A binder for this site on a 3-dehydroquinate dehydratase from Chloroflexota must cover an exposed helix and its neighboring loops and strands, where a few nonpolar side chains lie among many charged and polar ones. The chemical problem is to bury the former while finding partners for the latter to replace the water they lose.

The target sequence is: MMRVLLINGPNLNKLGTRKPEVYGTTTLEQVILKVRNHASARGATLVDFQSNHEGAIIDWLQEMAGGADGIVINPGGLAHYSVALRDALEDTNLPVVEIHISDPATREDFRHRFVTATAAAATVTGKGWRGYLEAVDRLAEIVERSRKQ

The starting minibinder, 75 residues long, is: MTPEEEAEANEEWVRLVKLAVKAAKAGDIPKMREYYLQAKKVDPESGSAGDESMTDEQLLAPANIMLNEPGYDRY

Modelled complex:
């Protein structure tokens, strides 16, 4: 059974109420249930964590990575500048899929670069909360492919 | 879909999936299938669970996994 770490970075605890024209009205708790239901249908278990604190995310990754097969992460704003998070992801030696709810190309210039994506095998953007479903699928394909080798 | 309609659909989807999982726990496979199919109609892009082509065994797998995961009943 594939074990997935689902990580949500700063401000994602406000999903569903903050800027609904950008992020929609589906709450983080609703997203997590939808993603668990989808992952379970693919034979995957999900352990989720959300924090507004960069260091807490890094500490949690270091604690949990040894028991996991892959990572789906929405790093929030950390994606654009956090070398520390990027290095923490790389150091897990796990496949990483990065997801962003909005399309950064339609947003401010400072959102156009993803430092953390350099540690990811794939990046999913601009598909709303349903991007999490695609991220799980992409991760599952990567893990399944590596197990067949 | 308006924001209000989306929020209502999400609440209904959550309600239906929880009912499906509860039916699976009780061994009521026909009700489990009915609730998953209703949830899929409420949100057709909600993922793999509830596809009309899935067998009862394929639908039971996510229900059994969710029953054993911490926090599935937080909502």
């Amino acid at each position: 059974m594939m074990r997935v770490l689902l990580i949500n970075g700063p401000n994602l605890n406000k999903l569903g109420t903050r800027k609904p024209e950008v992020y929609g009205t589906t709450t983080l708790e609703q997203v997590i249930l939808k993603v668990r239901n989808h992952a379970s249908a693919r034979g995957a278990t999900l352990v989720d964590f959300q924090s507004n604190h960069e260091g807490a995310i890094i500490d949690w990754l270091q604690e949990m990575a040894g028991g996991a097969d892959g990572i789906v992460i929405n790093p929030g704003g950390l994606a654009h500048y956090s070398v520390a998070l990027r290095d923490a992801l790389e150091d897990t030696n796990l496949p990483v899929v990065e997801i962003h709810i909005s399309d950064p190309a339609t947003r401010e210039d400072f959102r156009h670069r993803f430092v953390t994506a350099t540690a990811a095998a794939a990046t999913v953007t601009g598909k709303g909360w349903r991007g999490y479903l695609e991220a799980v699928d992409r991760l599952a394909e990567i893990v399944e492919r590596s197990r067949k080798q | 879909m308006t924001p209000e309609e989306e929020a209502e659909a999400n609440e209904e989807w959550v309600r239906l999936v929880k009912l499906a999982v509860k039916a699976a726990k009780a061994g009521d496979i026909p009700k489990m299938r009915e609730y998953y199919l209703q949830a899929k109609k409420v949100d057709p892009e909600s993922g793999s669970a509830g596809d009309e082509s899935m067998t009862d065994e394929q639908l039971l797998a996510p229900a059994n996994i969710m029953l054993n995961e911490p926090g599935y009943d937080r909502y």

All structures and binding outcomes here are computational estimates, and none has been measured. Each design is compared with the working design, the best so far, which is initially the starting sequence.

The first design, D43E, lengthens a binder loop aspartate that forms salt bridges with target K34 and R130. It is disfavored by the calculation, and no reliable bound pose emerges. Since the charge is unchanged, the extra methylene may misplace the carboxylate between its partners.

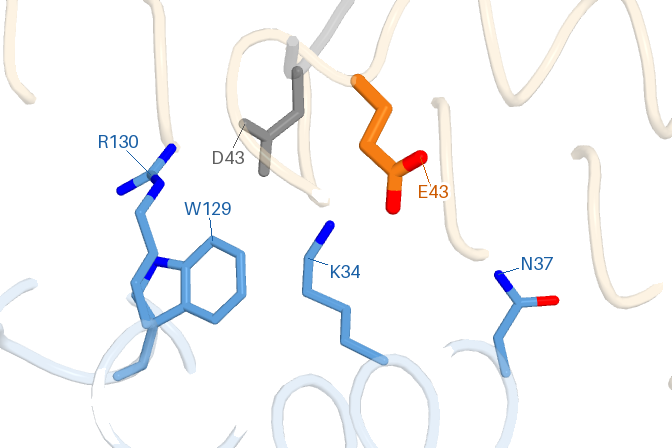
D43E near target K34, N37, W129 and R130, with the old side chain gray, the new one orange and target residues blue. In every panel, a dashed line is a polar contact in that particular model; the description keeps to bonds found in a majority of the models.

In V14I/E69D, the original V14, on the binder's first helix, packs against target L33, while E69, in the tail, pairs with target R36 and touches T45. The design scores level with the working design and is not kept. I14 adds contact with target Q30, and D69 keeps the salt bridge but loses T45, so small effects may cancel.

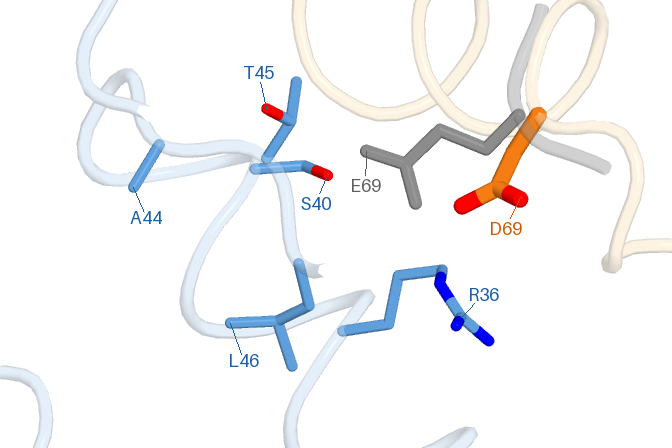
E69D beside target R36, S40, A44, T45 and L46.

N10D/S48F/A49G alters a first-helix asparagine hydrogen-bonded to target T26, a loop serine bonded to target H38, and an alanine grazing target N37 and A41. It outperforms the working design in silico and replaces it. D10 adds a salt bridge to target K34, F48 packs on target N37 and A41, and G49 makes no lasting contact. Charge pairing, burial or loop flexibility could each contribute.

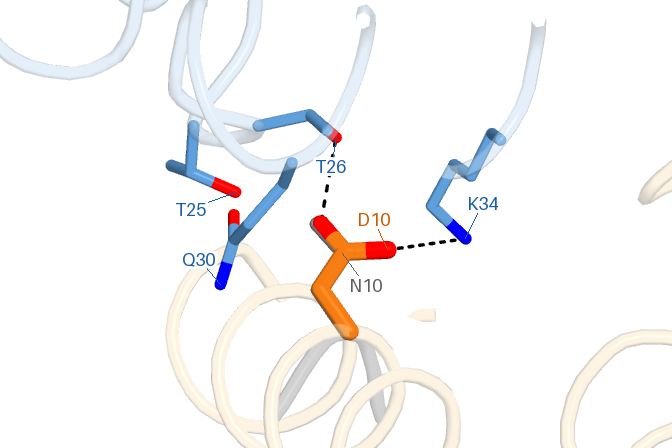
N10D beside target T25, T26, Q30 and K34.

P62A replaces a proline in the binder's third helix that rests on target S40 and A41. The calculation favors it by a wide margin, and it is carried forward. A62 touches only S40, while binder I65 gains contact with target T45. Removing the ring plausibly lets this helix seat more closely.

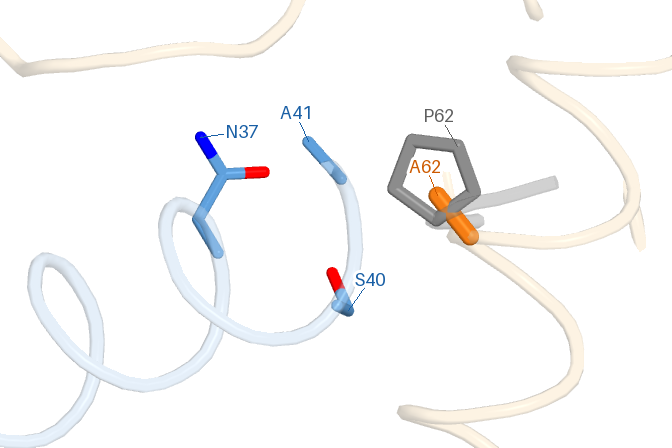
P62A beside target N37, S40 and A41.

E11I/V14I/K18L changes the first helix, where E11 skims target Q30, V14 touches Q30 and L33, and K18 lies against L33. This design scores below the working design. The new side chains reach the same partners, but binder W13 loses L33, suggesting that the added hydrophobicity disturbs existing packing.

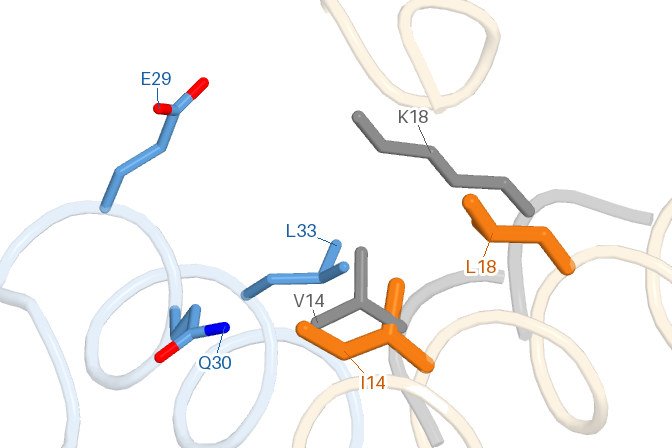
V14I and K18L beside target E29, Q30 and L33.

Y75R replaces the binder's terminal tyrosine, which now leans on target E29. The calculation is essentially indifferent, and the tyrosine stays. R75 finds no stable partner despite the acid nearby, which suggests that the tyrosine's contact is worth little.

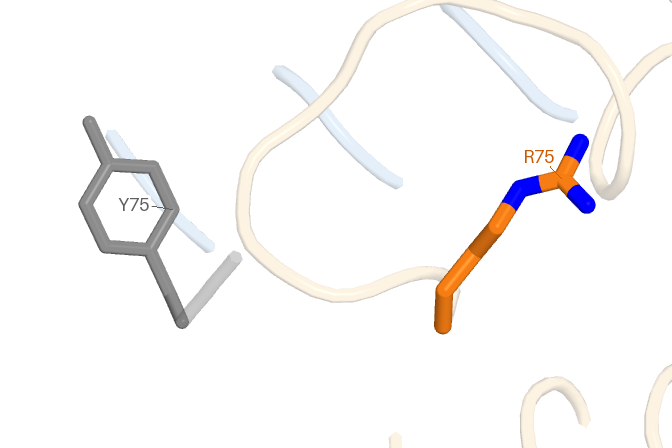
Y75R with the old binder superimposed on the new pose, and no target residue near enough to be drawn.

K18Y/A62V/M66Q takes in K18, against target L33, and the third helix's A62, against target S40, and M66, across target R36, N37 and S40. It underperforms badly in silico. Y18 keeps L33 and V62 adds A41, but Q66 retains only N37, and binder I65 loses target G43 and T45. A branched residue at 62 or a polar one at 66 may unseat the helix.

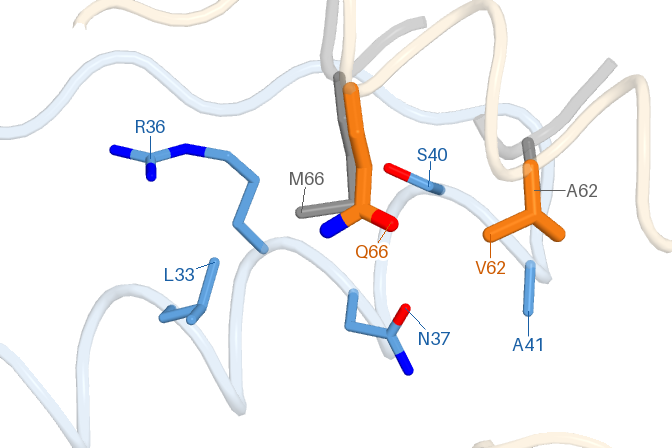
M66Q and A62V beside target L33, R36, N37, S40 and A41.

In F48Y/E69L/Y75E, the outgoing F48 now packs on target H38 and R42, E69 engages target R36, T45 and the L46 backbone, and Y75 touches target E29. The calculation disfavors the set. Y48 shifts to A41, E75 has no steady partner, and L69 merely packs on R36. Losing the carboxylate's salt bridge and hydrogen bond at 69 is one likely cost.

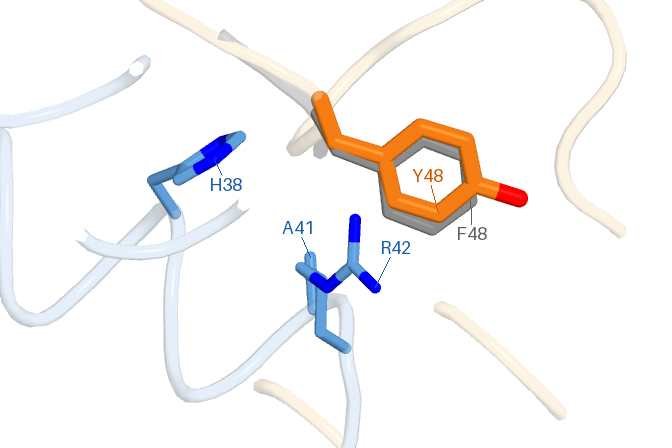
F48Y beside target H38, A41 and R42.

F48I/I65Y/M66Q changes the same phenylalanine and methionine, along with I65, which covers target M1, S40, G43 and T45. It scores below the working design. I48 and Y65 preserve their predecessors' partners, whereas Q66 hardly reaches the target. Glutamine again packs less than methionine, although its effect is not isolated.

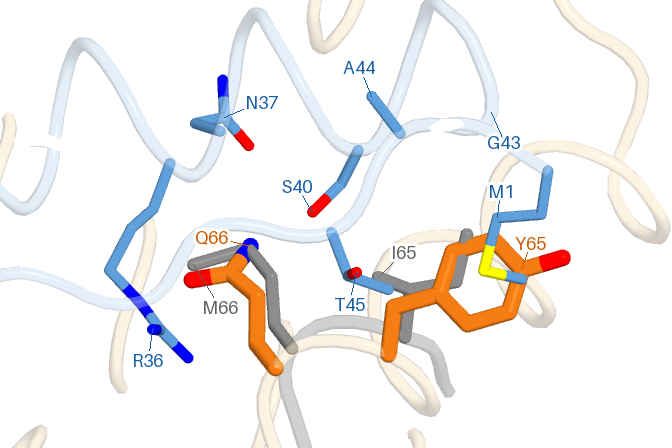
I65Y and M66Q beside target M1, R36, N37, S40, G43, A44 and T45.

D10E/E11N/V14F returns to the first helix, where D10 bonds to target T26 and K34, E11 grazes Q30, and V14 packs on Q30 and L33. It is strongly disfavored by the calculation, with no dependable pose. Larger residues at 10 and 14 may crowd the surface, but there are no contacts to confirm this.

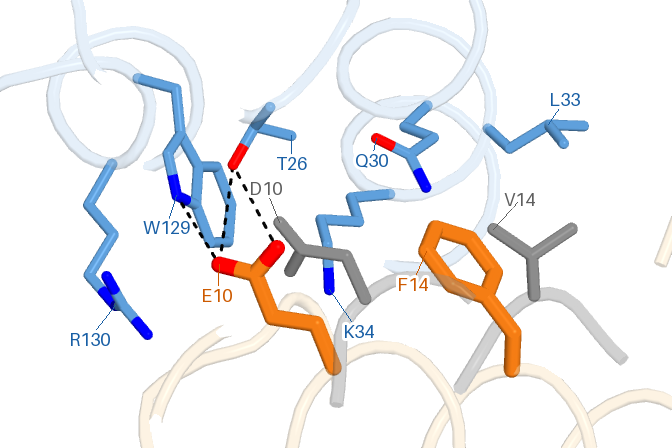
D10E and V14F with target T26, Q30, L33, K34, W129 and R130.

G47V/A62L/E69D involves a loop glycine skimming target H38 and L133, the alanine on target S40, and the glutamate at target R36, T45 and L46. The design scores far below the working design. L62 adds A41, D69 keeps only its salt bridge, and V47 barely reaches N37. Binder E45 and F48 lose backbone hydrogen bonds to target R130 and H38, as though valine distorts the loop.

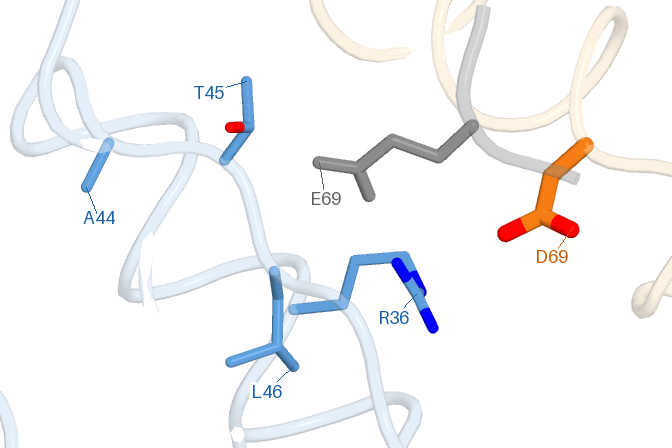
E69D beside target R36, A44, T45 and L46.

D10N/F48S/Y75L restores two starting residues and changes the terminus, replacing D10 at target T26 and K34, F48 at H38 and R42, and Y75 at E29. It is favored by the calculation and becomes the working design. N10 gives up the salt bridge but touches Q30, S48 hydrogen-bonds to H38, and L75 spreads over E29, Q30 and L33. Binder E6, E11 and R74 also gain polar contacts with target T25, Q30 and E29, respectively. Leucine may anchor the tail better, and D10 and F48 appear dispensable.

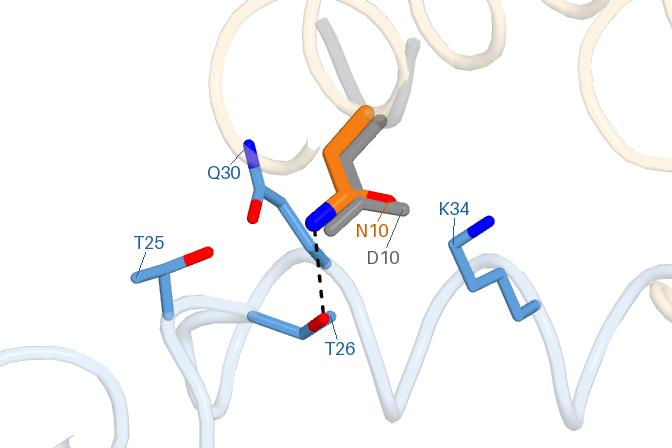
D10N beside target T25, T26, Q30 and K34.

E6L/G47A changes a first-helix glutamate hydrogen-bonded to target T25 and the glycine near target H38 and L133. In silico, it underperforms by a large margin. L6 cannot make those bonds, and although A47 packs on H38, binder E45 and S48 lose their backbone bonds to the target. The loop responds as it did with valine, hinting that it needs glycine at 47.

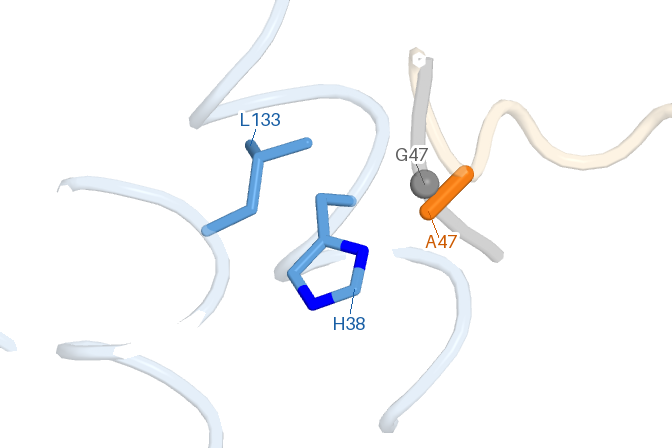
G47A beside target H38 and L133.

In A7N/E45L/G49Y, the original A7 grazes target T25, E45 forms a salt bridge with target R130, and G49 skims target N37, H38 and A41. The calculation heavily disfavors this design. N7 remains peripheral, L45 keeps the backbone bond without the charge pair, and Y49 packs on N37, S40 and A41 while binder M54 loses A41. The new packing probably cannot repay these losses.

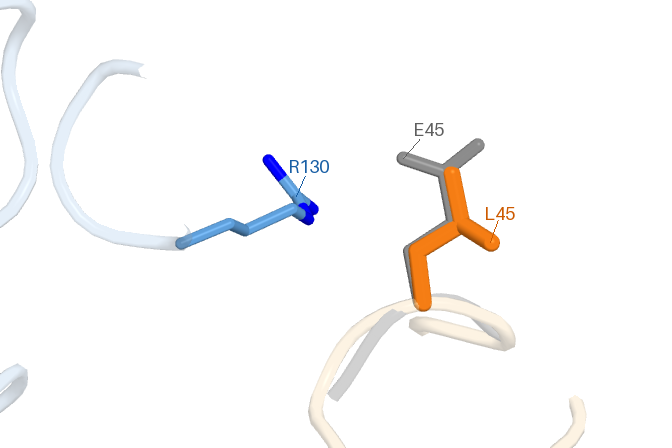
E45L beside target R130.

V17L/E69D changes a first-helix valine that scarcely reaches target N37 and the glutamate contacting target R36, T45 and L46. It scores above the working design and is adopted. L17 packs on L33 and N37, D69 keeps the salt bridge and the bond to the L46 backbone, and binder P70 and Y72 settle onto target V47 and onto L33 and R36, respectively. Leucine may fill a gap, while the mixed results with E69D suggest that its value depends on context.

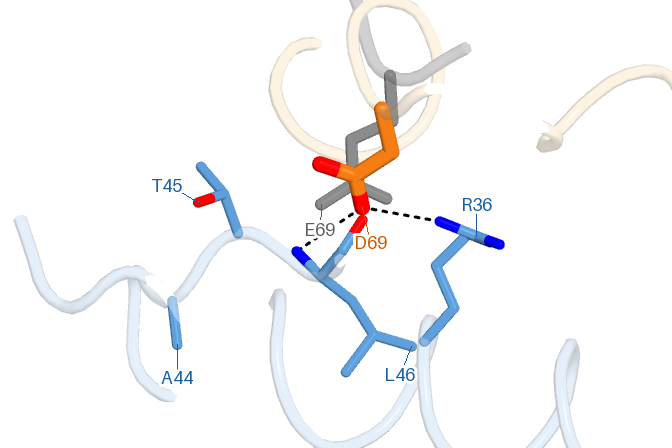
E69D with target R36, A44, T45 and L46.

N10Q/A62Y/R74A alters the asparagine now bonded to target T26 and K34, the alanine on target S40, and a tail arginine paired with target E29 and D48. It scores far below the working design and yields no trustworthy pose. Crowding at 10 or 62 and the loss of salt bridges at 74 are all plausible causes.

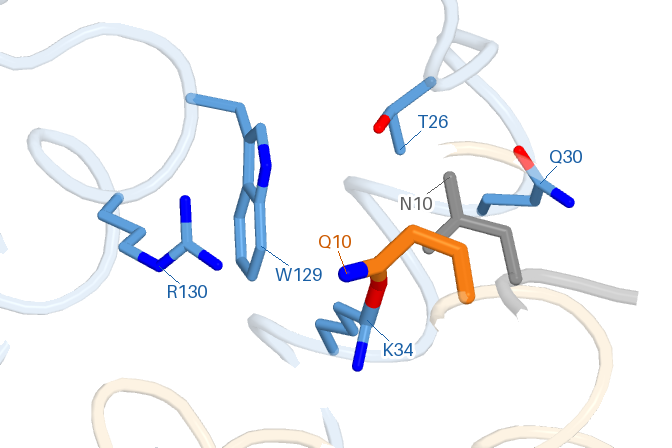
N10Q with target T26, Q30, K34, W129 and R130.

The best design overall carries V17L/A49G/P62A/E69D/Y75L. It has a confidently modelled interface and is predicted to bind far better than the start.

Its sequence is: MTPEEEAEANEEWVRLLKLAVKAAKAGDIPKMREYYLQAKKVDPESGSGGDESMTDEQLLAAANIMLNDPGYDRL

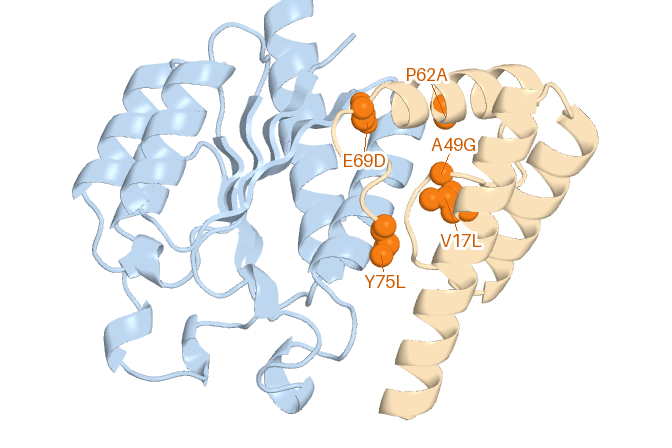
The final complex, with the target pale blue, the binder pale orange and side chains that differ from the start as orange spheres.

The predictions favor a binder that covers target L33 and its surroundings with nonpolar side chains at W13, V14, L17, Y72 and L75, and lays A62, I65 and M66 around target S40. Around this packing, they favor acids at 43 and 45 for target K34 and R130, an acid at 69 for R36, arginine at 74 for E29 and D48, and hydrogen bonding from E6 and N10 to T25 and T26. Only alanine over proline at 62 and aspartate over glutamate at 43 are preferences isolated by single substitutions. The combined designs argue, less firmly, against bulk at 62, longer residues at 10, any side chain at 47, glutamine at 66, and trading the acids at 6, 45 or 69 for leucine.